# Mutating a nanobody against CutA1

The surface this nanobody covered on CutA1, a divalent ion tolerance protein from Polynucleobacter, combined helices, strands and loops, with charged side chains lying among aromatic rings and prolines.

Target sequence: MPQTPQDNLDAMLLVITSLPSVDTAKALAKDLIESRLAACVQLQEGIQSLYRWEGKICEAQEVLLSAKTMATKWAEISAFIQDKHPYELPEILAFSPEQYEYQYGKWAKSEVNSKS

Starting nanobody sequence: EVQLLESGGGLVQPGGSLRLSCAASGFTSSIKYMSWVRQAPGKGPEWVSGIDPYYNEAYYADSVQGRFTISRDNSKNTLYLQMNSLRAEDTAVYYCARGGGPGPGGDGYFVSAKSRGQGTLVTVSS

This is the structural model for those sequences.
Amino acid sequence: MPQTPQDNLDAMLLVITSLPSVDTAKALAKDLIESRLAACVQLQEGIQSLYRWEGKICEAQEVLLSAKTMATKWAEISAFIQDKHPYELPEILAFSPEQYEYQYGKWAKSEVNSKS
Amino acid sequence: EVQLLESGGGLVQPGGSLRLSCAASGFTSSIKYMSWVRQAPGKGPEWVSGIDPYYNEAYYADSVQGRFTISRDNSKNTLYLQMNSLRAEDTAVYYCARGGGPGPGGDGYFVSAKSRGQGTLVTVSS
């Protein structure tokens, strides 16, 4: 059955952060899944980051981590990422998809609401 | 304010070993990502090794993989770099660095004086 937009939707979040290596990103991704804070985590290598810090333009190669979770988990997932992140001022942003396929969302909700 | 103090540098023959130390103080919370960066005479900075304190993941530049080992003693807030099988091209001033902003801090392009110590000189020569 197709689902109309916003009908009965629990809000999903795509939470992103950037990390210094794929090994650190994999470790954090596994922790997020095992802690039931994310249903799915995707990693993307090859990110070139440029930013100004202390008057200088800095460049770094990073790995983008994207975690799919539910809005009810925001306080927990953001604190978890902040606590375990190797940076002192990590990027932690959330986006809410306006639409998601119903069965995928149901599965995601189930994974983050299950007890370990 | 975090303070970093490198030590352990010196003159060593090719094939020799040194252990560098970085004493860190002034942390008010858990220790974050730290790294070693080196700068050879006449060259720009080069990232050498980094460690994730929570996950204990260590990383190395290709040029030192298998010869250098990064480690940490959380009880002493001290970072180490064990350097074995030293070569002339390892001659450099070695800096301990931490992330001071939204990135790794010691990425090889820029290491702010606020994000590193004074350095310790390693000379590998016959």

All structures and changes in binding were predicted by computation, and none was confirmed by measurement. Residues are numbered sequentially along each chain, without an antibody numbering scheme. Each variant was built from the best design so far, called the reference, and compared with it. The first reference, the starting nanobody, could not be placed reliably on the target.

## Y54D

Y54D was evaluated for its effect on binding, and the prediction was unfavorable. It replaced an aromatic ring in CDR2 with a short acid. Neither design had a dependable pose, so contacts could not explain the loss.

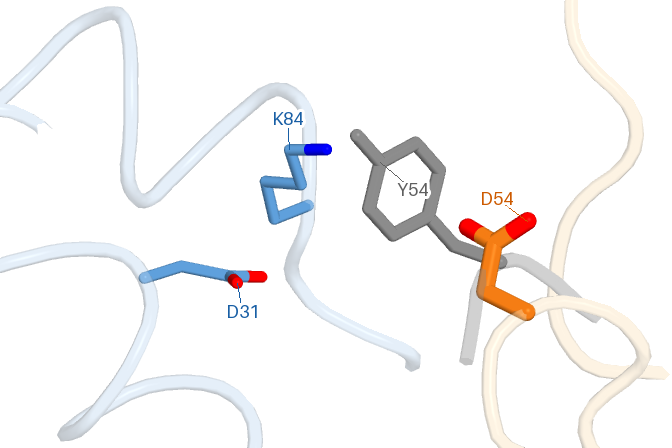
Y54D with target D31 and K84, showing the old side chain in gray, the new one in orange and target residues in blue. The close-ups each come from a single predicted structure, whose polar contacts are dashed; the text counts only contacts that most of the models share.

## Y109S

For Y109S, the computed verdict was unfavorable. Serine kept a hydroxyl at this CDR3 position but gave up the ring. Lost packing surface may have mattered, although the pose remained uncertain.

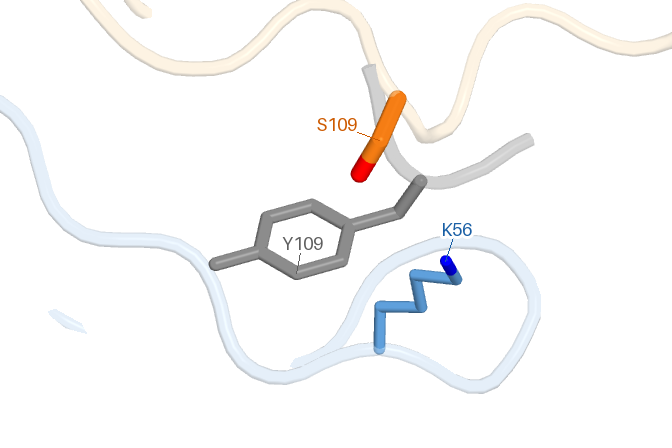
Y109S with target K56, the old binder overlaid on the new pose.

## Y55H and S112K

Introduced together, Y55H and S112K were a predicted setback. CDR2 received a smaller, more polar ring and CDR3 a positive charge. Their effects could not be separated, and no reliable interface emerged.

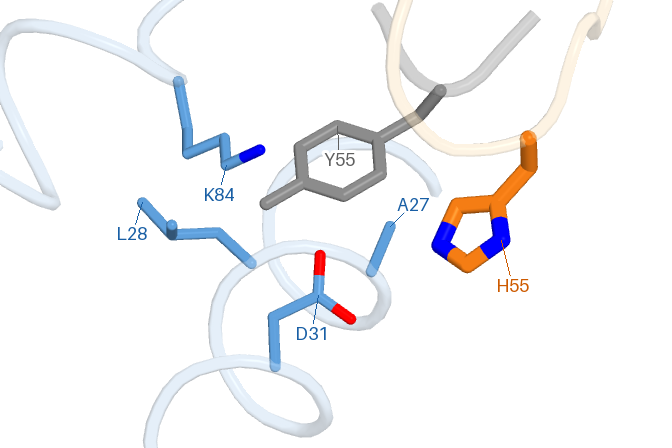
Y55H with target A27, L28, D31 and K84.

## G99E and F110W

The variant with G99E and F110W was predicted to engage the target less strongly than the reference. Both mutations added bulk to CDR3, and one added charge, but the placement was too uncertain to suggest a cause.

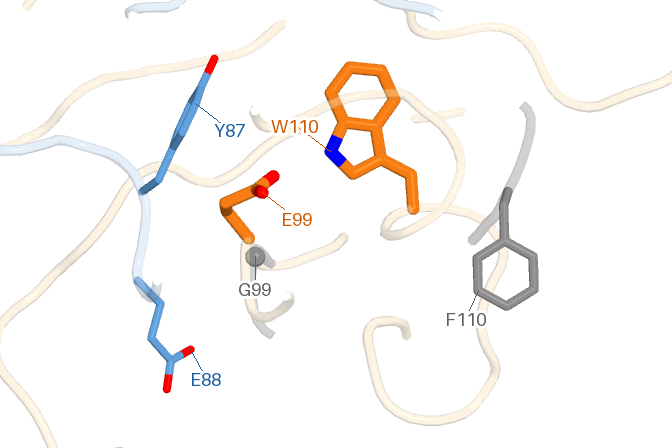
G99E and F110W in an overlay with target Y87 and E88.

## R98Y

R98Y gave a binder expected to be looser than the reference. It removed a positive charge at the base of CDR3, and with it any chance of a salt bridge there. Neither model identified a trustworthy partner.

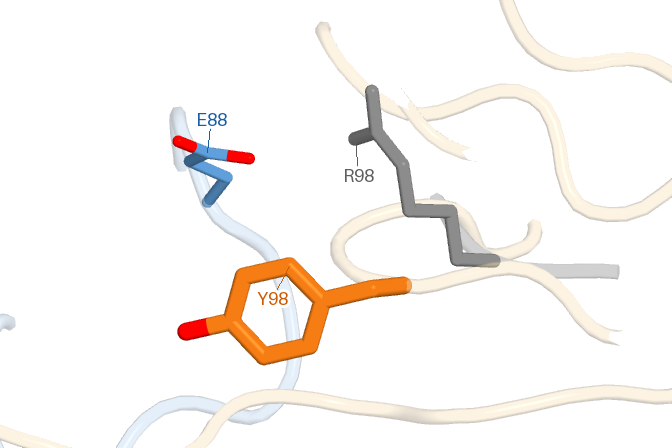
R98Y with target E88.

## P102R and F110Y

When P102R and F110Y were evaluated, the computed call was unfavorable. CDR3 traded a rigid proline for a flexible, charged residue and gained a hydroxyl. The pose stayed unresolved, leaving the result unexplained.

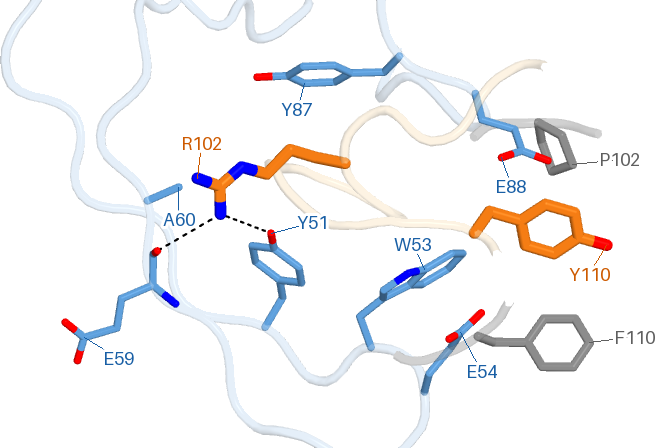
P102R and F110Y in an overlay with target residues including Y51, W53, Y87 and E88.

## Y54E

For Y54E, the predicted verdict was unfavorable, again without a reliable pose. Acids of two lengths had now fared worse than tyrosine at this CDR2 position, suggesting that the ring was useful or negative charge was unwelcome.

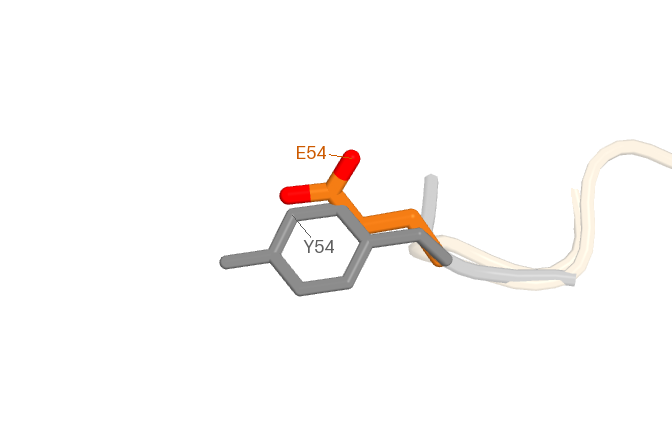
Y54E in an overlay, with no target residue near enough to draw.

## G101R

Introduced into CDR3, G101R was a large predicted improvement, and the nanobody now adopted a well-defined pose. Where glycine had offered no side chain, R101 lay against target Y51, E62 and Y87 and formed a salt bridge with E62.

Arginine suits such a site because its long stem and flat, positive tip can rest on aromatic rings while pairing with an acid. That combination plausibly anchored the loop. This variant became the reference.

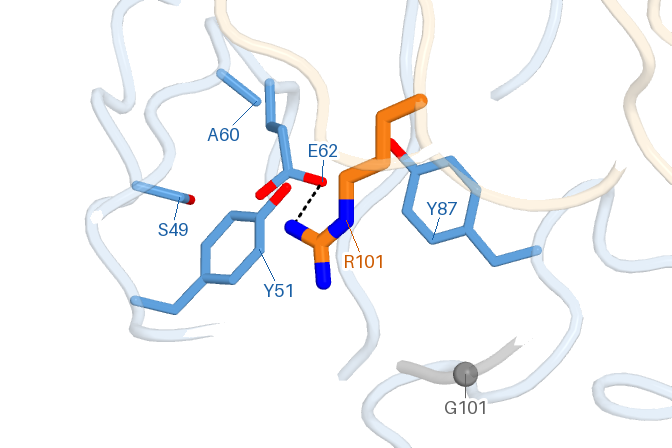
G101R in an overlay with target S49, Y51, A60, E62 and Y87.

## Y55W and G100V

The variant with Y55W and G100V was predicted to engage the target far less strongly than the reference, and its pose became uncertain. In CDR2, Y55 had packed against target T24, A27, L28 and K84 and hydrogen-bonded to D31. In CDR3, G100 had only grazed target Y87.

Tryptophan is larger than tyrosine and lacks its hydroxyl, while valine would restrict the backbone beside binder R101. Either change could have been responsible.

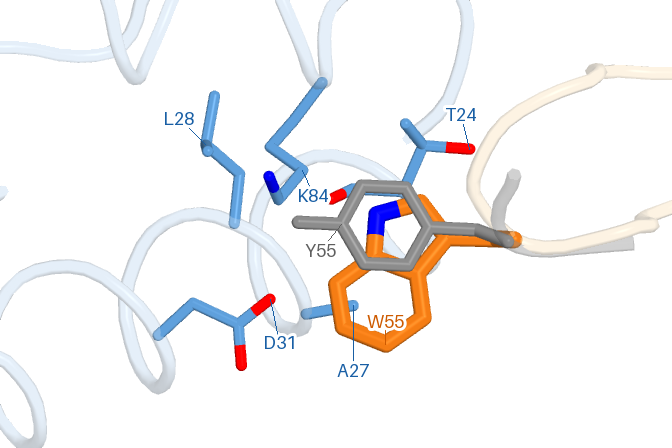
Y55W overlaid on the earlier pose, with target T24, A27, L28, D31 and K84.

## G100A and S112Q

G100A with S112Q gave a binder expected to be far looser than the reference, with no dependable placement. These CDR3 positions had made only faint contact, G100 with target Y87 and S112 with target E54, so lost contacts explained little.

Both variants that replaced G100 lost the pose, hinting that the loop needed glycine's small size or backbone freedom. Neither tested that position alone.

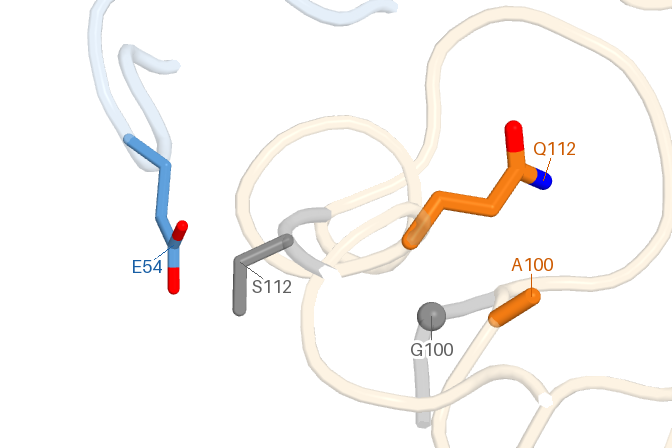
G100A and S112Q overlaid on the earlier pose, with target E54.

## D52E and E57I

D52E and E57I were evaluated together in CDR2, and the prediction was strongly favorable. Binder D52 had packed against target P86. The longer E52 kept that contact and also reached target T24, adding packing and a hydrogen bond.

Binder E57 had hydrogen-bonded to target S21 and T24, but sat near the like charge of D23. I57 gave up those bonds and rested against D23 and T24. Elsewhere, binder Y55 gained packing with target D31, while binder Y33 and V111 lost theirs with target P86 and E54, respectively.

Longer reach, relief of repulsion or both may have produced the gain. Both mutations joined G101R in the new reference.

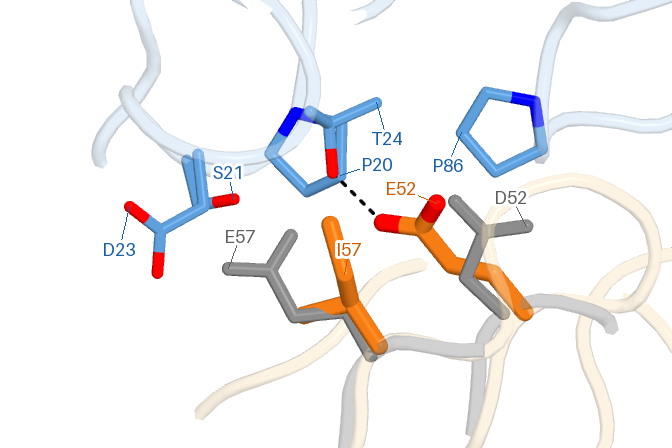
D52E and E57I with target P20, S21, D23, T24 and P86.

## I57Q

For I57Q, the computed verdict was neutral. Glutamine only brushed target S21, D23 and T24, whereas isoleucine had packed against the latter two. Close hydrophobic packing therefore seemed dispensable here. The reference kept I57.

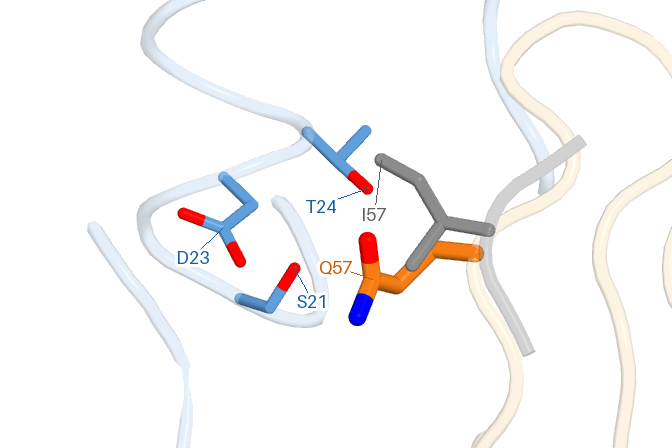
I57Q with target S21, D23 and T24.

## I57H

Introduced into the reference, I57H was predicted to be a neutral change and was not carried forward. Histidine retained the packing with target D23 and T24 and added a hydrogen bond to T24, without evident benefit. Three different side chains had performed alike, perhaps because none put a negative charge beside target D23.

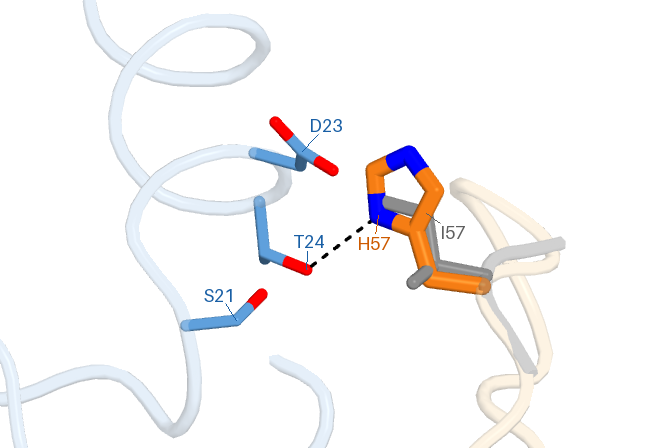
I57H with target S21, D23 and T24.

## Y33V and V111Q

The variant with Y33V and V111Q was predicted to bind less strongly than the reference. In CDR1, V33 preserved tyrosine's backbone-to-backbone hydrogen bond with target P86 and added packing there. In CDR3, Q111 skimmed target E54 and K56, as valine had. Binder R101 also gained a hydrogen bond to target Y51.

These contacts did not account for the decline. The tyrosine may have supported the nanobody's own loops, but neither mutation was isolated.

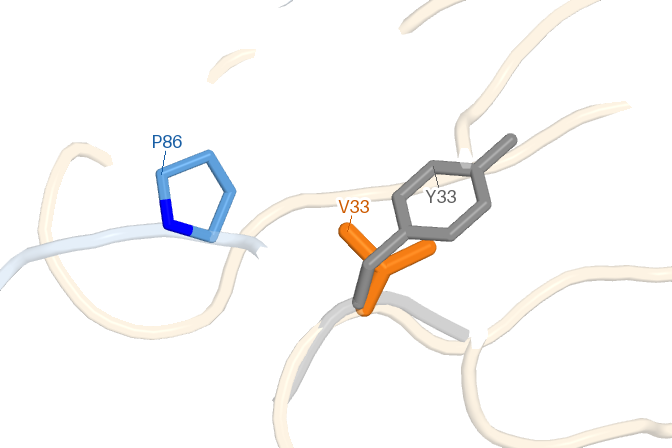
Y33V with target P86.

## E52Y and V111Y

E52Y with V111Y gave a binder expected to be far looser than the reference. Y52 still packed against target T24 and P86 but lost glutamate's hydrogen bond to T24. It also pressed against target K84 and H85 and hydrogen-bonded to their backbones.

Y111 packed against target K56, which valine had hardly reached, while binder K32 lost its hydrogen bond to the backbone of target D83. The added bulk may have disturbed more valuable interactions than it created.

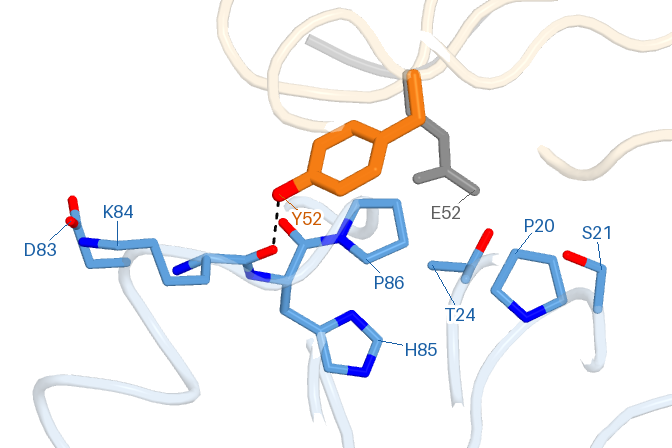
E52Y with target residues including T24, D83, K84, H85 and P86.

## Y33R

Y33R was evaluated alone, and the computed call was strongly unfavorable. Arginine kept the backbone hydrogen bond with target P86 and added packing there, but the nanobody shifted. Binder Y59 and P102 both lost their packing against target P20. In exchange, the backbone of binder G103 hydrogen-bonded to target Y51, and binder F110 met target K56.

Both replacements of Y33 had added contact with P86 in poorer variants, suggesting that tyrosine mattered more for shaping the binding surface than for touching the target.

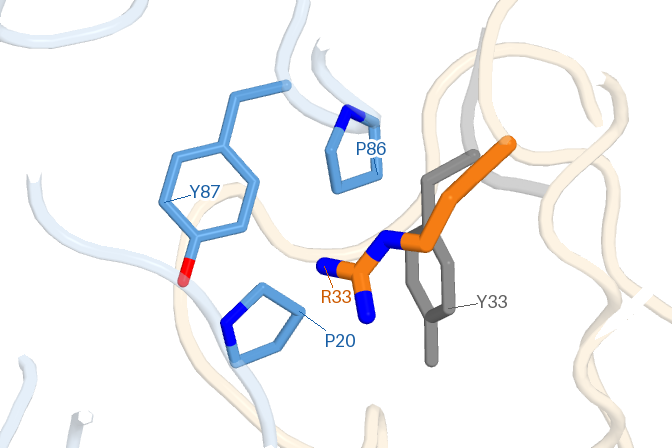
Y33R with target P20, P86 and Y87.

## E52Y

For E52Y alone, the predicted verdict was strongly unfavorable. Y52 again bonded to the backbones of target K84 and H85 and packed against both and P86, but glutamate's contacts with T24 were gone. Binder K32 lost its packing with target Y87, and binder Y59 its hydrogen bond to target S21, although binder V111 gained packing with target E54.

E52Y was thus sufficient for a large predicted loss without V111Y. In both variants the hydrogen bond from position 52 to target T24 disappeared and binder K32 lost a contact, suggesting that the ring fitted at the expense of existing interactions.

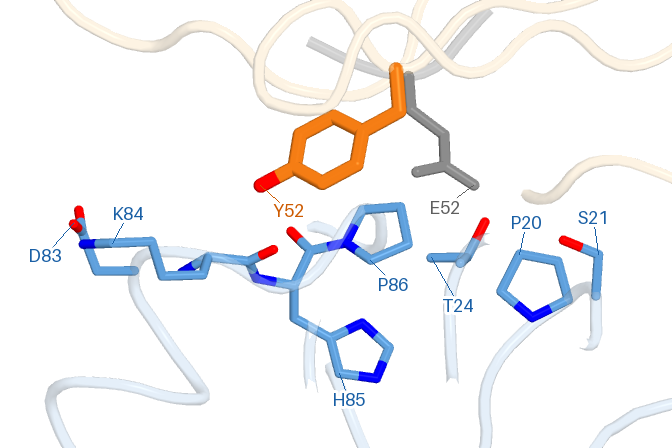
E52Y with target residues including S21, T24, K84, H85 and P86.

## The final design

The best design carried D52E, E57I and G101R. It had a confidently modelled interface and was predicted to bind far better than the starting nanobody.

Final sequence: EVQLLESGGGLVQPGGSLRLSCAASGFTSSIKYMSWVRQAPGKGPEWVSGIEPYYNIAYYADSVQGRFTISRDNSKNTLYLQMNSLRAEDTAVYYCARGGRPGPGGDGYFVSAKSRGQGTLVTVSS

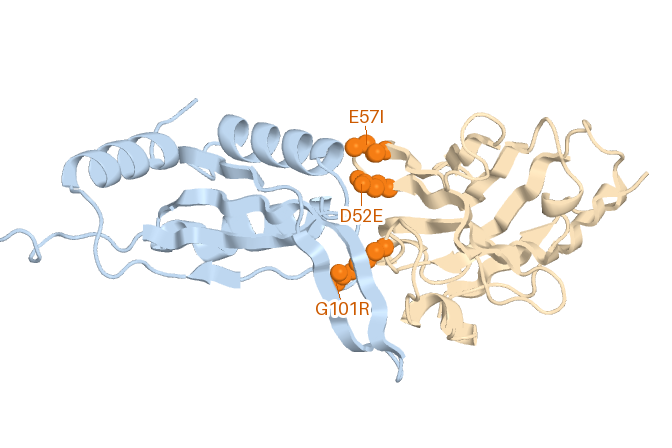
The final complex, with the target in pale blue, the binder in pale orange and the mutated side chains as orange spheres.

## What this target wants from a binder

The clearest predicted preference was for arginine at binder position 101, lying against target Y51 and Y87 and paired with E62. Around it in CDR3, R98 formed a salt bridge with target E88, P102 rested on target P20, D107 hydrogen-bonded to target Y51, and Y109 packed against target W53.

In CDR2, the predictions favored glutamate at 52, reaching target T24, together with an uncharged residue at 57 beside target D23, where isoleucine, glutamine and histidine served about equally. Binder tyrosines supplied further contact: Y54 with target K84, Y55 with the helical patch around target D31, and Y59 with target P20, S21 and T24. In CDR1, K32 bonded to the backbone of target Q82, D83 and H85, and Y33 to that of target P86.

The predictions argued against acids at binder position 54, tyrosine at 52 or 98, serine at 109 and arginine at 33. More tentatively, since the evidence came from paired mutations, they favored keeping Y55 and G100. Extra contacts alone were a poor guide, especially when they came at the cost of those made by binder K32, E52 or Y59.